# Mutating an antibody Fv against a heavy-metal-associated domain

The target is a heavy-metal-associated domain-containing protein from Eubacteriales.

Target sequence: MQKKFKIEVDCANCAAKIETAIKALPGVKNASVSFMAQKLLLEADDDKFDAVLKDAVKTAKKVEPDFEIEL

Starting Fv, with heavy (HC) and light (LC) chains each numbered sequentially: VH: EVQLVESGGGLVQPGGSLRLSCAASGFPLFFYRIHWVRQAPGKGLEWVASILPILDDTSYADSVKGRFTISADTSKNTAYLQMNSLRAEDTAVYYCARLFPGTRPIPPGIEHDRRDYWGQGTLVTVSS VL: DIQMTQSPSSLSASVGDRVTITCRASQSIDYGLAWYQQKPGKAPKLLIYSATTLASGVPSRFSGSRSGTDFTLTISSLQPEDFATYYCQQRYSLPFTFGQGTKVEIK

The predicted pose of the binder on its target:
């Protein structure tokens, strides 16, 4: 399963740090965080997607406290 | 249509207890920081407490530490403020809010629609 | 905790006047400042976030600026509907503290 989400991220370096951290998480098959598009792309197995999404959002908020996502 | 609706306000005697509710709709509460802000009659705004459920992170104003407890029930999509040992100075309208935590300006050309969401408020009166 | 010192506490001005309200943070808050307008019996309305960014639907006569830890809300040409109390709030670190408020009265 692959989904795109609207996000709020303040700078290109912030987006890059978040993307690197999400890519390192267990169960992430693909991830991208675009500052210009204000989007998160996340891919994971269907049966694990909700858990991986929670981990990704938790990680993003730890890396960048100003991170927001539209869920 | 994000909405926050407070309830549970009322009249209570000093030393009493009251629980306020903040029912959220249009978004999953687990992922967002919810704040309580109060305003005494004729006075300014005072930040009271916040919770971010995904991080198990709670914080309190010094004026309420040890007396108030913020919590969330994500299955009901509702935040709570348990107020114990109430004092006359706790008399206020209590708002719940979801606030955007931005600390940097947004560059031109980046589309954004960053918003606060506030409830209507619920009145707590602490009086003998 | 970061204290926000807001001034003046009240002011009177005429329609068409330029009005300036200031907040000083007790330490650096970067651009982490919001300005609110509040009318009697209503929840606060966000005017400015991230110190300088106008919120959606807010008239362009409102603007915000930052110089170090000094922040300014400006109303370029005061209108009758701008009679209200204004608050700053820092959103840099918890607790998200408010200024004391500025009541703006129309002469």
């Amino acid at each position: 399963m692959q989904k795109k989400f609207k996000i709020e991220v303040d700078c290109a370096n912030c987006a890059a740090k978040i993307e690197t951290a999400i890519k390192a998480l267990p169960g992430v098959k693909n991830a991208s965080v675009s500052f210009m598009a204000q989007k998160l792309l996340l891919e994971a197995d269907d049966d694990k997607f909700d858990a991986v999404l929670k981990d990704a959002v938790k990680t993003a908020k730890k890396v960048e406290p100003d991170f927001e996502i539209e869920l | 249509e994000v909405q926050l609706v407070e309830s549970g306000g009322g009249l209570v005697q000093p030393g009493g207890s009251l629980r306020l509710s903040c029912a959220a709709s249009g978004f999953p509460l687990f992922f967002y920081r919810i704040h309580w802000v109060r305003q005494a009659p004729g006075k300014g705004l005072e930040w009271v407490a916040s919770i971010l459920p995904i991080l198990d992170d709670t914080s309190y104003a010094d004026s309420v530490k040890g007396r108030f407890t913020i919590s969330a029930d994500t299955s009901k999509n509702t935040a709570y403020l348990q107020m114990n040992s109430l004092r006359a100075e706790d008399t206020a309208v209590y708002y719940c809010a979801r606030l955007f935590p931005g600390t940097r300006p947004i560059p031109p050309g980046i589309e954004h629609d960053r918003r606060d969401y506030w409830g209507q408020g619920t009145l707590v009166t602490v009086s003998s | 905790d970061i204290q926000m010192t807001q001034s003046p506490s009240s002011l009177s001005a005429s329609v068409g006047d330029r009005v300036t309200i200031t907040c000083r943070a007790s330490q650096s808050i970067d651009y982490g400042l919001a300005w609110y307008q509040q009318k009697p019996g209503k929840a606060p309305k966000l005017l400015i976030y991230s110190a300088t960014t106008l919120a959606s639907g807010v008239p362009s006569r409102f603007s915000g600026s930052r110089s170090g830890t000094d922040f300014t809300l400006t109303i370029s040409s005061l209108q009758p509907e701008d009679f209200a109390t204004y608050y700053c709030q820092q959103r840099y670190s918890l607790p998200f503290t408010f200024g004391q408020g500025t009541k703006v009265e129309i002469k």

All structures and binding effects here are computed predictions, not experimental findings.

## HC I54V+P101L

Might HC I54V+P101L be expected to bind more poorly than the starting design? No; it should bind better, and it becomes the reference, the best design so far and the base for further mutations.

In CDR-H2, the smaller V54 keeps target K58 but gives up V57. In CDR-H3, L101 lies against target P65 and D66, where proline met D66 and E68. HC G102 and R114 gain hydrogen bonds to target D66, perhaps because removing proline lets the loop settle differently. Neither mutation can be credited alone.

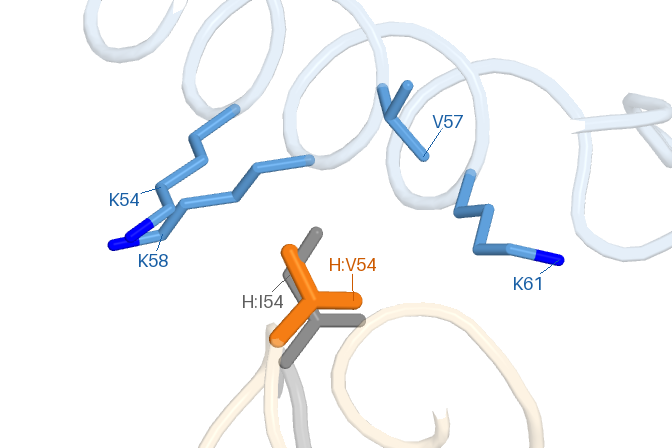
HC I54V, with the old side chain in gray, the new one in orange and target K54, V57, K58 and K61 in blue. Each close-up shows one of several predicted models, with close polar atoms joined by dashes; only those that persist from model to model count as bonds in the text.

## HC D113N

Is the HC D113N candidate predicted to lose affinity? No, it is predicted to gain affinity, and it becomes the reference.

Either residue at this CDR-H3 position makes a backbone hydrogen bond to target E8, and HC G102 loses its bond to target D66, so the contacts do not explain the gain. Removing a negative charge beside an acidic patch may ease repulsion.

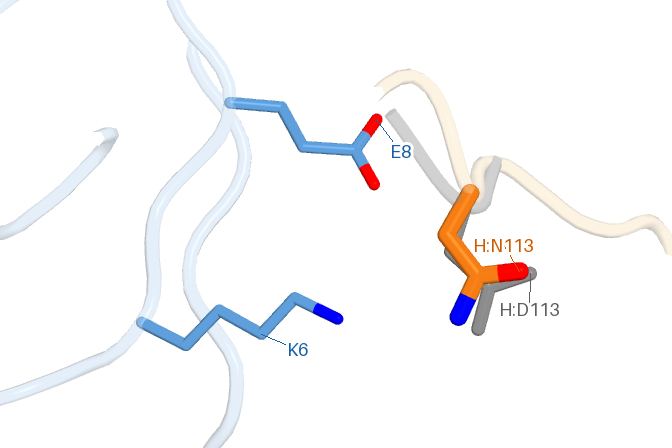
HC D113N with target K6 and E8.

## HC L52D

Does HC L52D favour or disfavour predicted binding? It disfavours it, so the reference stays.

Leucine only grazes target K61, whereas aspartate forms a salt bridge with it. However, HC L55, F100 and L101 lose their packing against target K58, E68 and P65, respectively. The new charge pair may not repay those losses.

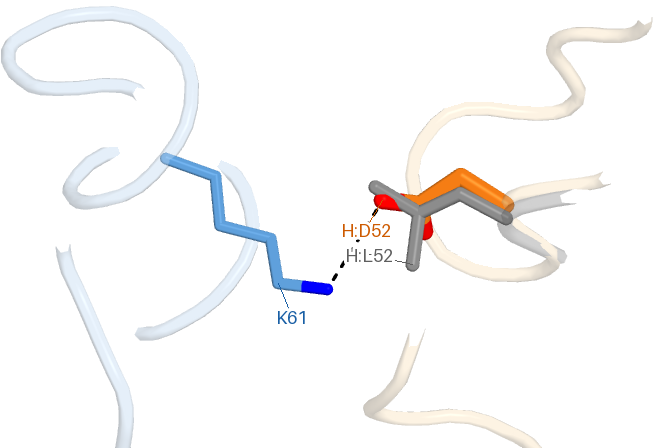
HC L52D with target K61.

## HC R115K

Is it true that HC R115K and the reference should bind about equally? True, they are predicted to be about equal, and the reference is kept.

Neither side chain holds a lasting contact with the target, and the positive charge is preserved, which probably explains the tolerance.

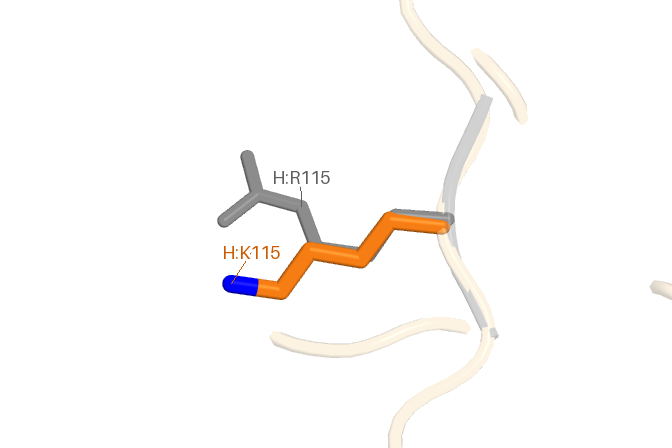
HC R115K, with no target residue near enough to draw.

## HC L55D+P107L

Should I expect HC L55D+P107L to boost binding? No, expect a steep decline.

HC L55 rests against target K58 and K62, while aspartate merely brushes K58. HC L107 sits more closely on target F35 than proline does, and HC R114 loses its salt bridge to target E8. Lysines have long hydrocarbon stems that may suit leucine better than a short acid, though either mutation could be responsible.

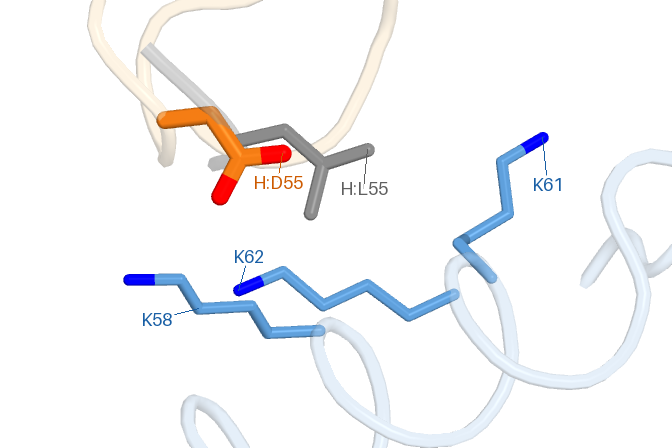
HC L55D with target K58, K61 and K62.

## HC F31E

Can you tell me whether HC F31E is modelled to bind less or more avidly than the reference? Far less avidly.

In CDR-H1, F31 nestles against target K54, V57 and L71. Of these, glutamate keeps only L71, although its backbone bonds to target K61. HC P28 and Y32 also lose their hold on target L71. This largely nonpolar patch seems a poor home for a charge.

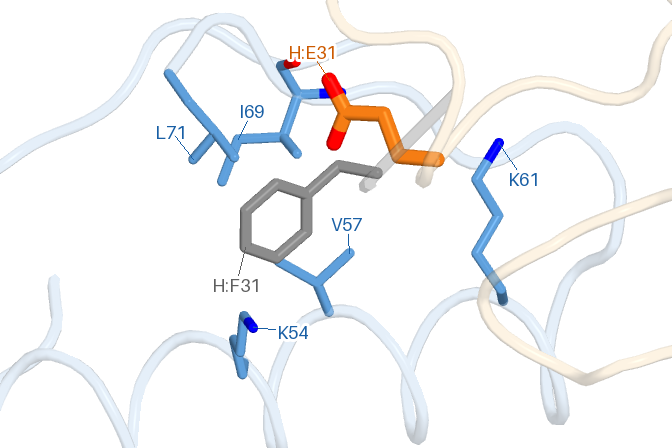
HC F31E with target K54, V57, K61, I69 and L71.

## HC Y32G+L101V

Might HC Y32G+L101V be expected to bind more poorly? Yes, much poorer binding is expected.

Glycine removes the hydrogen bonds from HC Y32 to the backbone of target I69 and L71. The shorter HC V101 reaches target D66 but no longer P65. A new salt bridge between HC R98 and target E68 apparently cannot compensate, and the cost cannot be divided between the mutations.

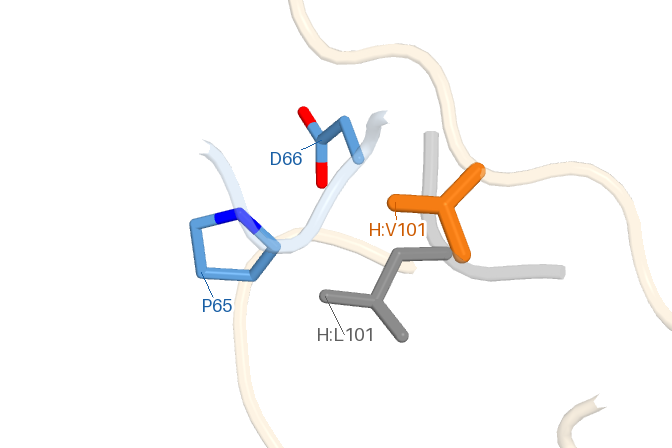
HC L101V with target P65 and D66.

## HC F30L+L55V+L101I

Does HC F30L+L55V+L101I lose predicted affinity? Yes, a great deal.

HC L30 still meets target K54, and HC I101 still meets target P65 and D66. HC V55 keeps target K58 but loses K62. Shorter reach at HC 55 is a plausible cause, but the other mutations may also fit less well despite keeping their partners.

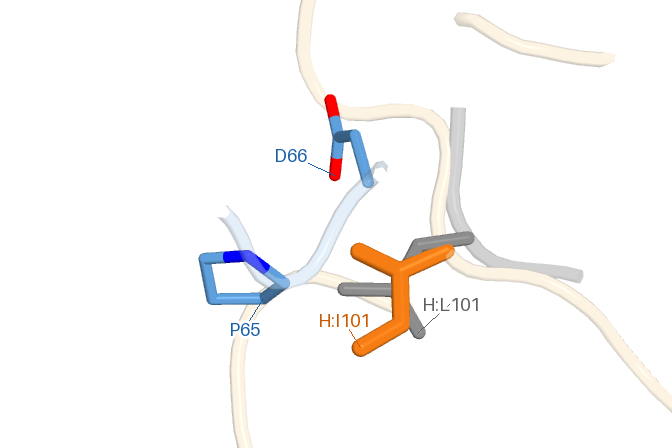
HC L101I with target P65 and D66.

## HC F100Y

Is HC F100Y computed to favour binding or disfavour it? It strongly disfavours it.

Phenylalanine lies on target E68, whereas tyrosine moves to target E8 and hydrogen-bonds to D10. Nearby, HC L101 leaves target P65, and both HC T103's packing and HC R114's hydrogen bond with target D66 disappear. Satisfying the added hydroxyl may pull CDR-H3 out of a better arrangement.

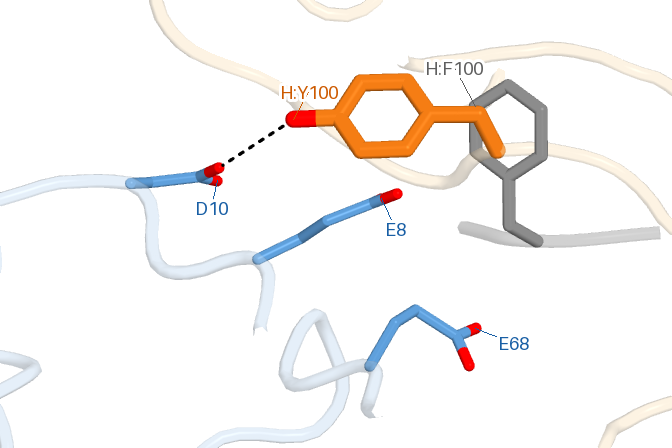
HC F100Y with target E8, D10 and E68.

## HC R114S

HC R114S should bind about as well as the reference: true or false? False; it is predicted to bind far worse.

Arginine forms salt bridges with target E8 and D10 and hydrogen-bonds to the backbone of D66. Serine keeps no stable contact, probably lacking both the reach and the charge for this acidic patch.

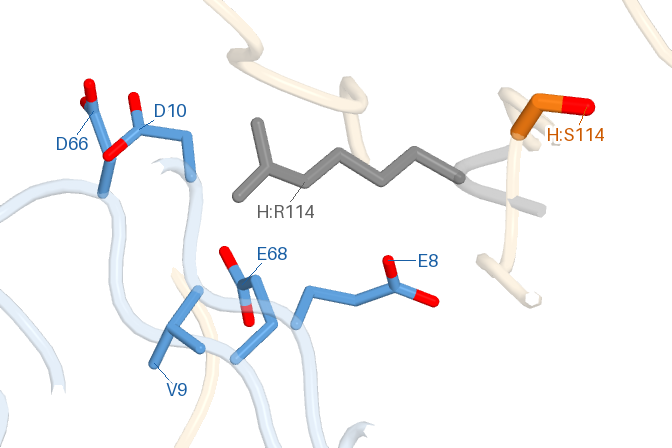
HC R114S with target E8, V9, D10, D66 and E68.

## HC L55I

Should I expect HC L55I to strengthen binding? No, expect a decline.

Both isomers contact target K58 and K62, so the contacts offer no explanation. Branching nearer the backbone may fit less comfortably against the target helix.

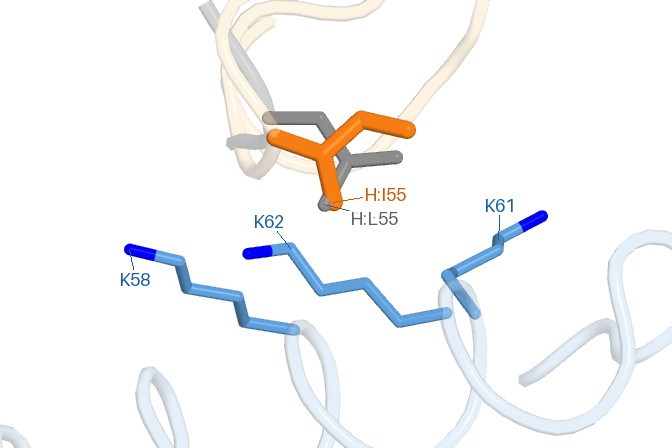
HC L55I with target K58, K61 and K62.

## HC R104Y

Would HC R104Y bind less or more avidly than the reference? Much less avidly, according to the prediction.

Arginine lies along target D10 and forms a salt bridge with E64, while tyrosine only skims D10 and D66. HC T103 and R114 also lose contacts with target D66. A neutral ring seems a poor substitute for a cation among these carboxylates.

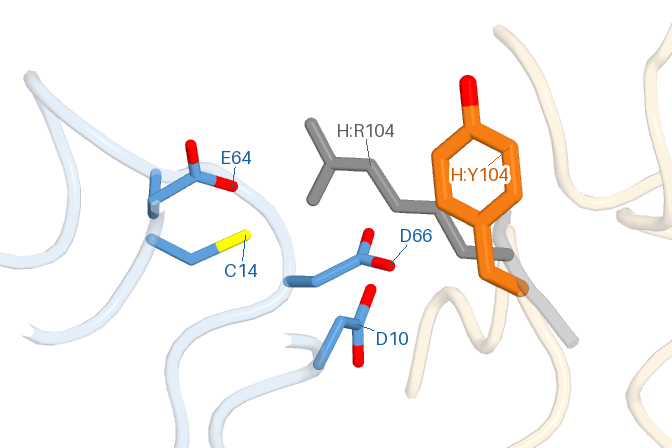
HC R104Y with target D10, C14, E64 and D66.

## HC L101W+R114T

Might HC L101W+R114T bind more poorly? Yes, far poorer binding is expected.

Tryptophan keeps leucine's partners, target P65 and D66. Threonine retains only a faint touch on target E8, losing arginine's salt bridges and hydrogen bonds, and HC R104 parts from target E64. The resemblance to HC R114S points to the missing arginine, though tryptophan may contribute.

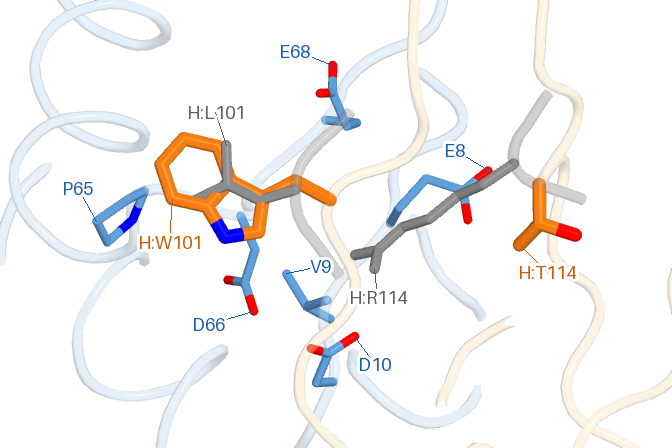
HC L101W+R114T with target E8, V9, D10, P65, D66 and E68.

## HC R104K

Does HC R104K lose affinity? No, predicted affinity is about preserved, and the reference is unchanged.

Lysine keeps arginine's contacts with target D10 and E64, adding packing against C14 and a salt bridge with D66. HC R114 loses its bridge to target E8. Set beside the tyrosine result, this suggests that a long, positive side chain is what matters at HC 104.

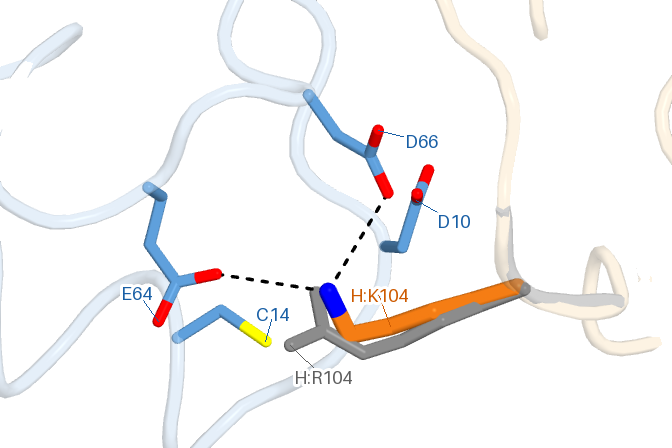
HC R104K with target D10, C14, E64 and D66.

## HC F30W+G102F+P107I

Does HC F30W+G102F+P107I favour or disfavour modelled binding? It disfavours it heavily.

HC W30 stays on target K54, HC F102 remains at the fringe of target D66, and HC I107 closes in on target F35. HC H112 and N113 gain hydrogen bonds, while HC T103 loses packing against target D66. These contacts hardly explain so large a drop. Replacing glycine and proline may disturb the loop's shape, but no mutation is isolated.

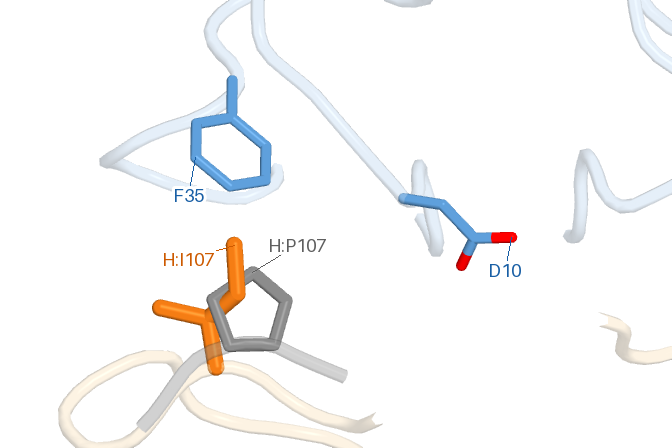
HC P107I with target D10 and F35.

## HC F100G+E111N

Is it true that HC F100G+E111N should bind about as well as the reference? False; the candidate is predicted to bind worse.

Glycine gives up the ring that rests on target E68, while HC 111 only grazes target Q38 before and after. HC L101 loses target P65 and HC R114 its bridge to target E8, although HC R104 gains target C11 and C14. The missing ring is a plausible but unproven cause.

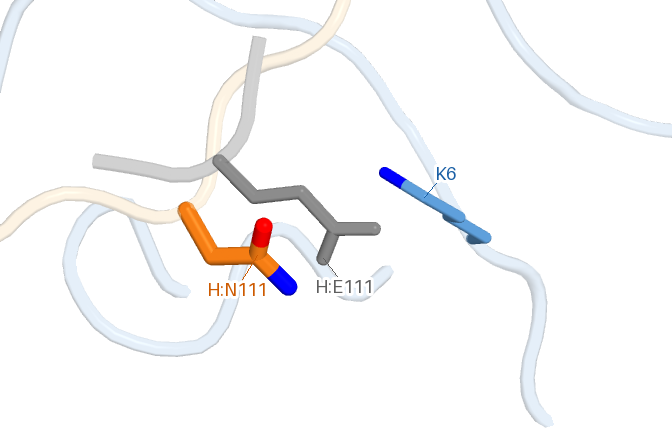
HC E111N with target K6.

## HC L52D+L99M+E111T

Should I expect HC L52D+L99M+E111T to boost binding? Yes, a boost is predicted, and this candidate becomes the reference.

HC D52 again turns a glancing contact with target K61 into a salt bridge, now without the packing losses seen with L52D alone. HC F31 gains target L53 and a backbone hydrogen bond to K61, which HC V54 also contacts. HC 99 has no lasting target contact either way, and HC T111 gives up glutamate's light touch on target Q38. These companions may help indirectly, through loop shape or by offsetting the added negative charge, but the gain belongs to the combination.

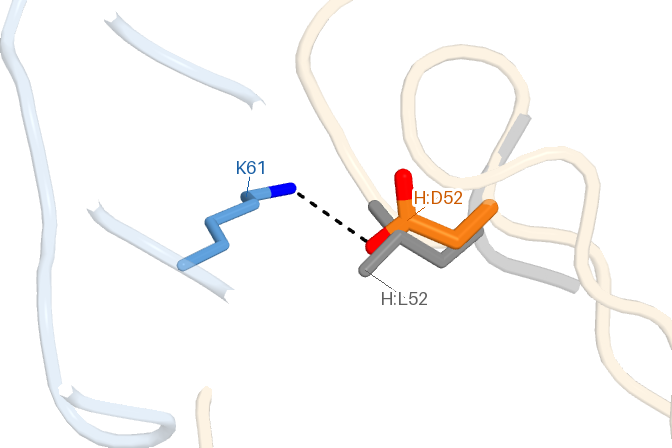
HC L52D with target K61.

## The resulting design

The best design overall carries HC L52D+I54V+L99M+P101L+E111T+D113N, with LC unchanged. It is predicted to bind far better than the start, through a confidently modelled interface.

Final sequence: VH: EVQLVESGGGLVQPGGSLRLSCAASGFPLFFYRIHWVRQAPGKGLEWVASIDPVLDDTSYADSVKGRFTISADTSKNTAYLQMNSLRAEDTAVYYCARMFLGTRPIPPGITHNRRDYWGQGTLVTVSS VL: DIQMTQSPSSLSASVGDRVTITCRASQSIDYGLAWYQQKPGKAPKLLIYSATTLASGVPSRFSGSRSGTDFTLTISSLQPEDFATYYCQQRYSLPFTFGQGTKVEIK

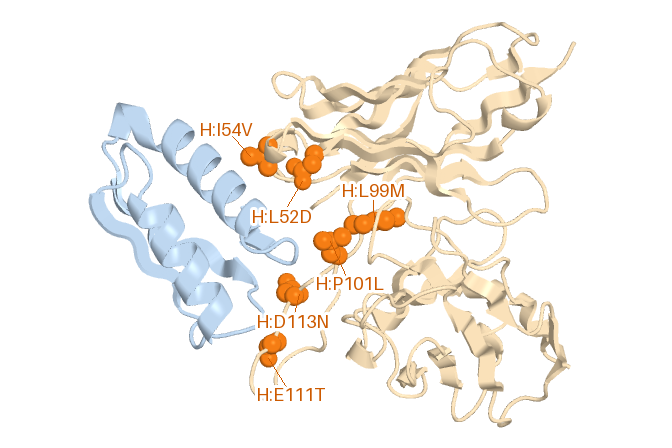
The whole final complex, with the target in pale blue, the binder in pale orange and side chains that differ from the start as orange spheres.

## What does this target want from a binder?

The predictions favour positive charge from CDR-H3 against the acidic patch of target E8, D10, E64 and D66: arginine at HC 114, and arginine or lysine at HC 104. Neutral asparagine is preferred to aspartate at HC 113. Alongside them, HC T103 hydrogen-bonds to target D66, HC F100 rests on target E68, and HC P107 and I110 cover target F35.

Along the target's lysine-rich helix and C-terminus, they favour mainly nonpolar packing, with phenylalanine at HC 31 and leucine at HC 55, while HC Y32 hydrogen-bonds to the target backbone. Aspartate at HC 52 pairs with target K61, but is favoured only in the company of HC L99M+E111T.

The predictions argue against removing the cations at HC 104 and 114, placing an acid at HC 31, or making even the small changes HC L55I and F100Y. Candidates that replace HC Y32, G102 or P107 also fare badly, though always with other mutations present. A new salt bridge or hydrogen bond seems to offer little when the surrounding packing is lost.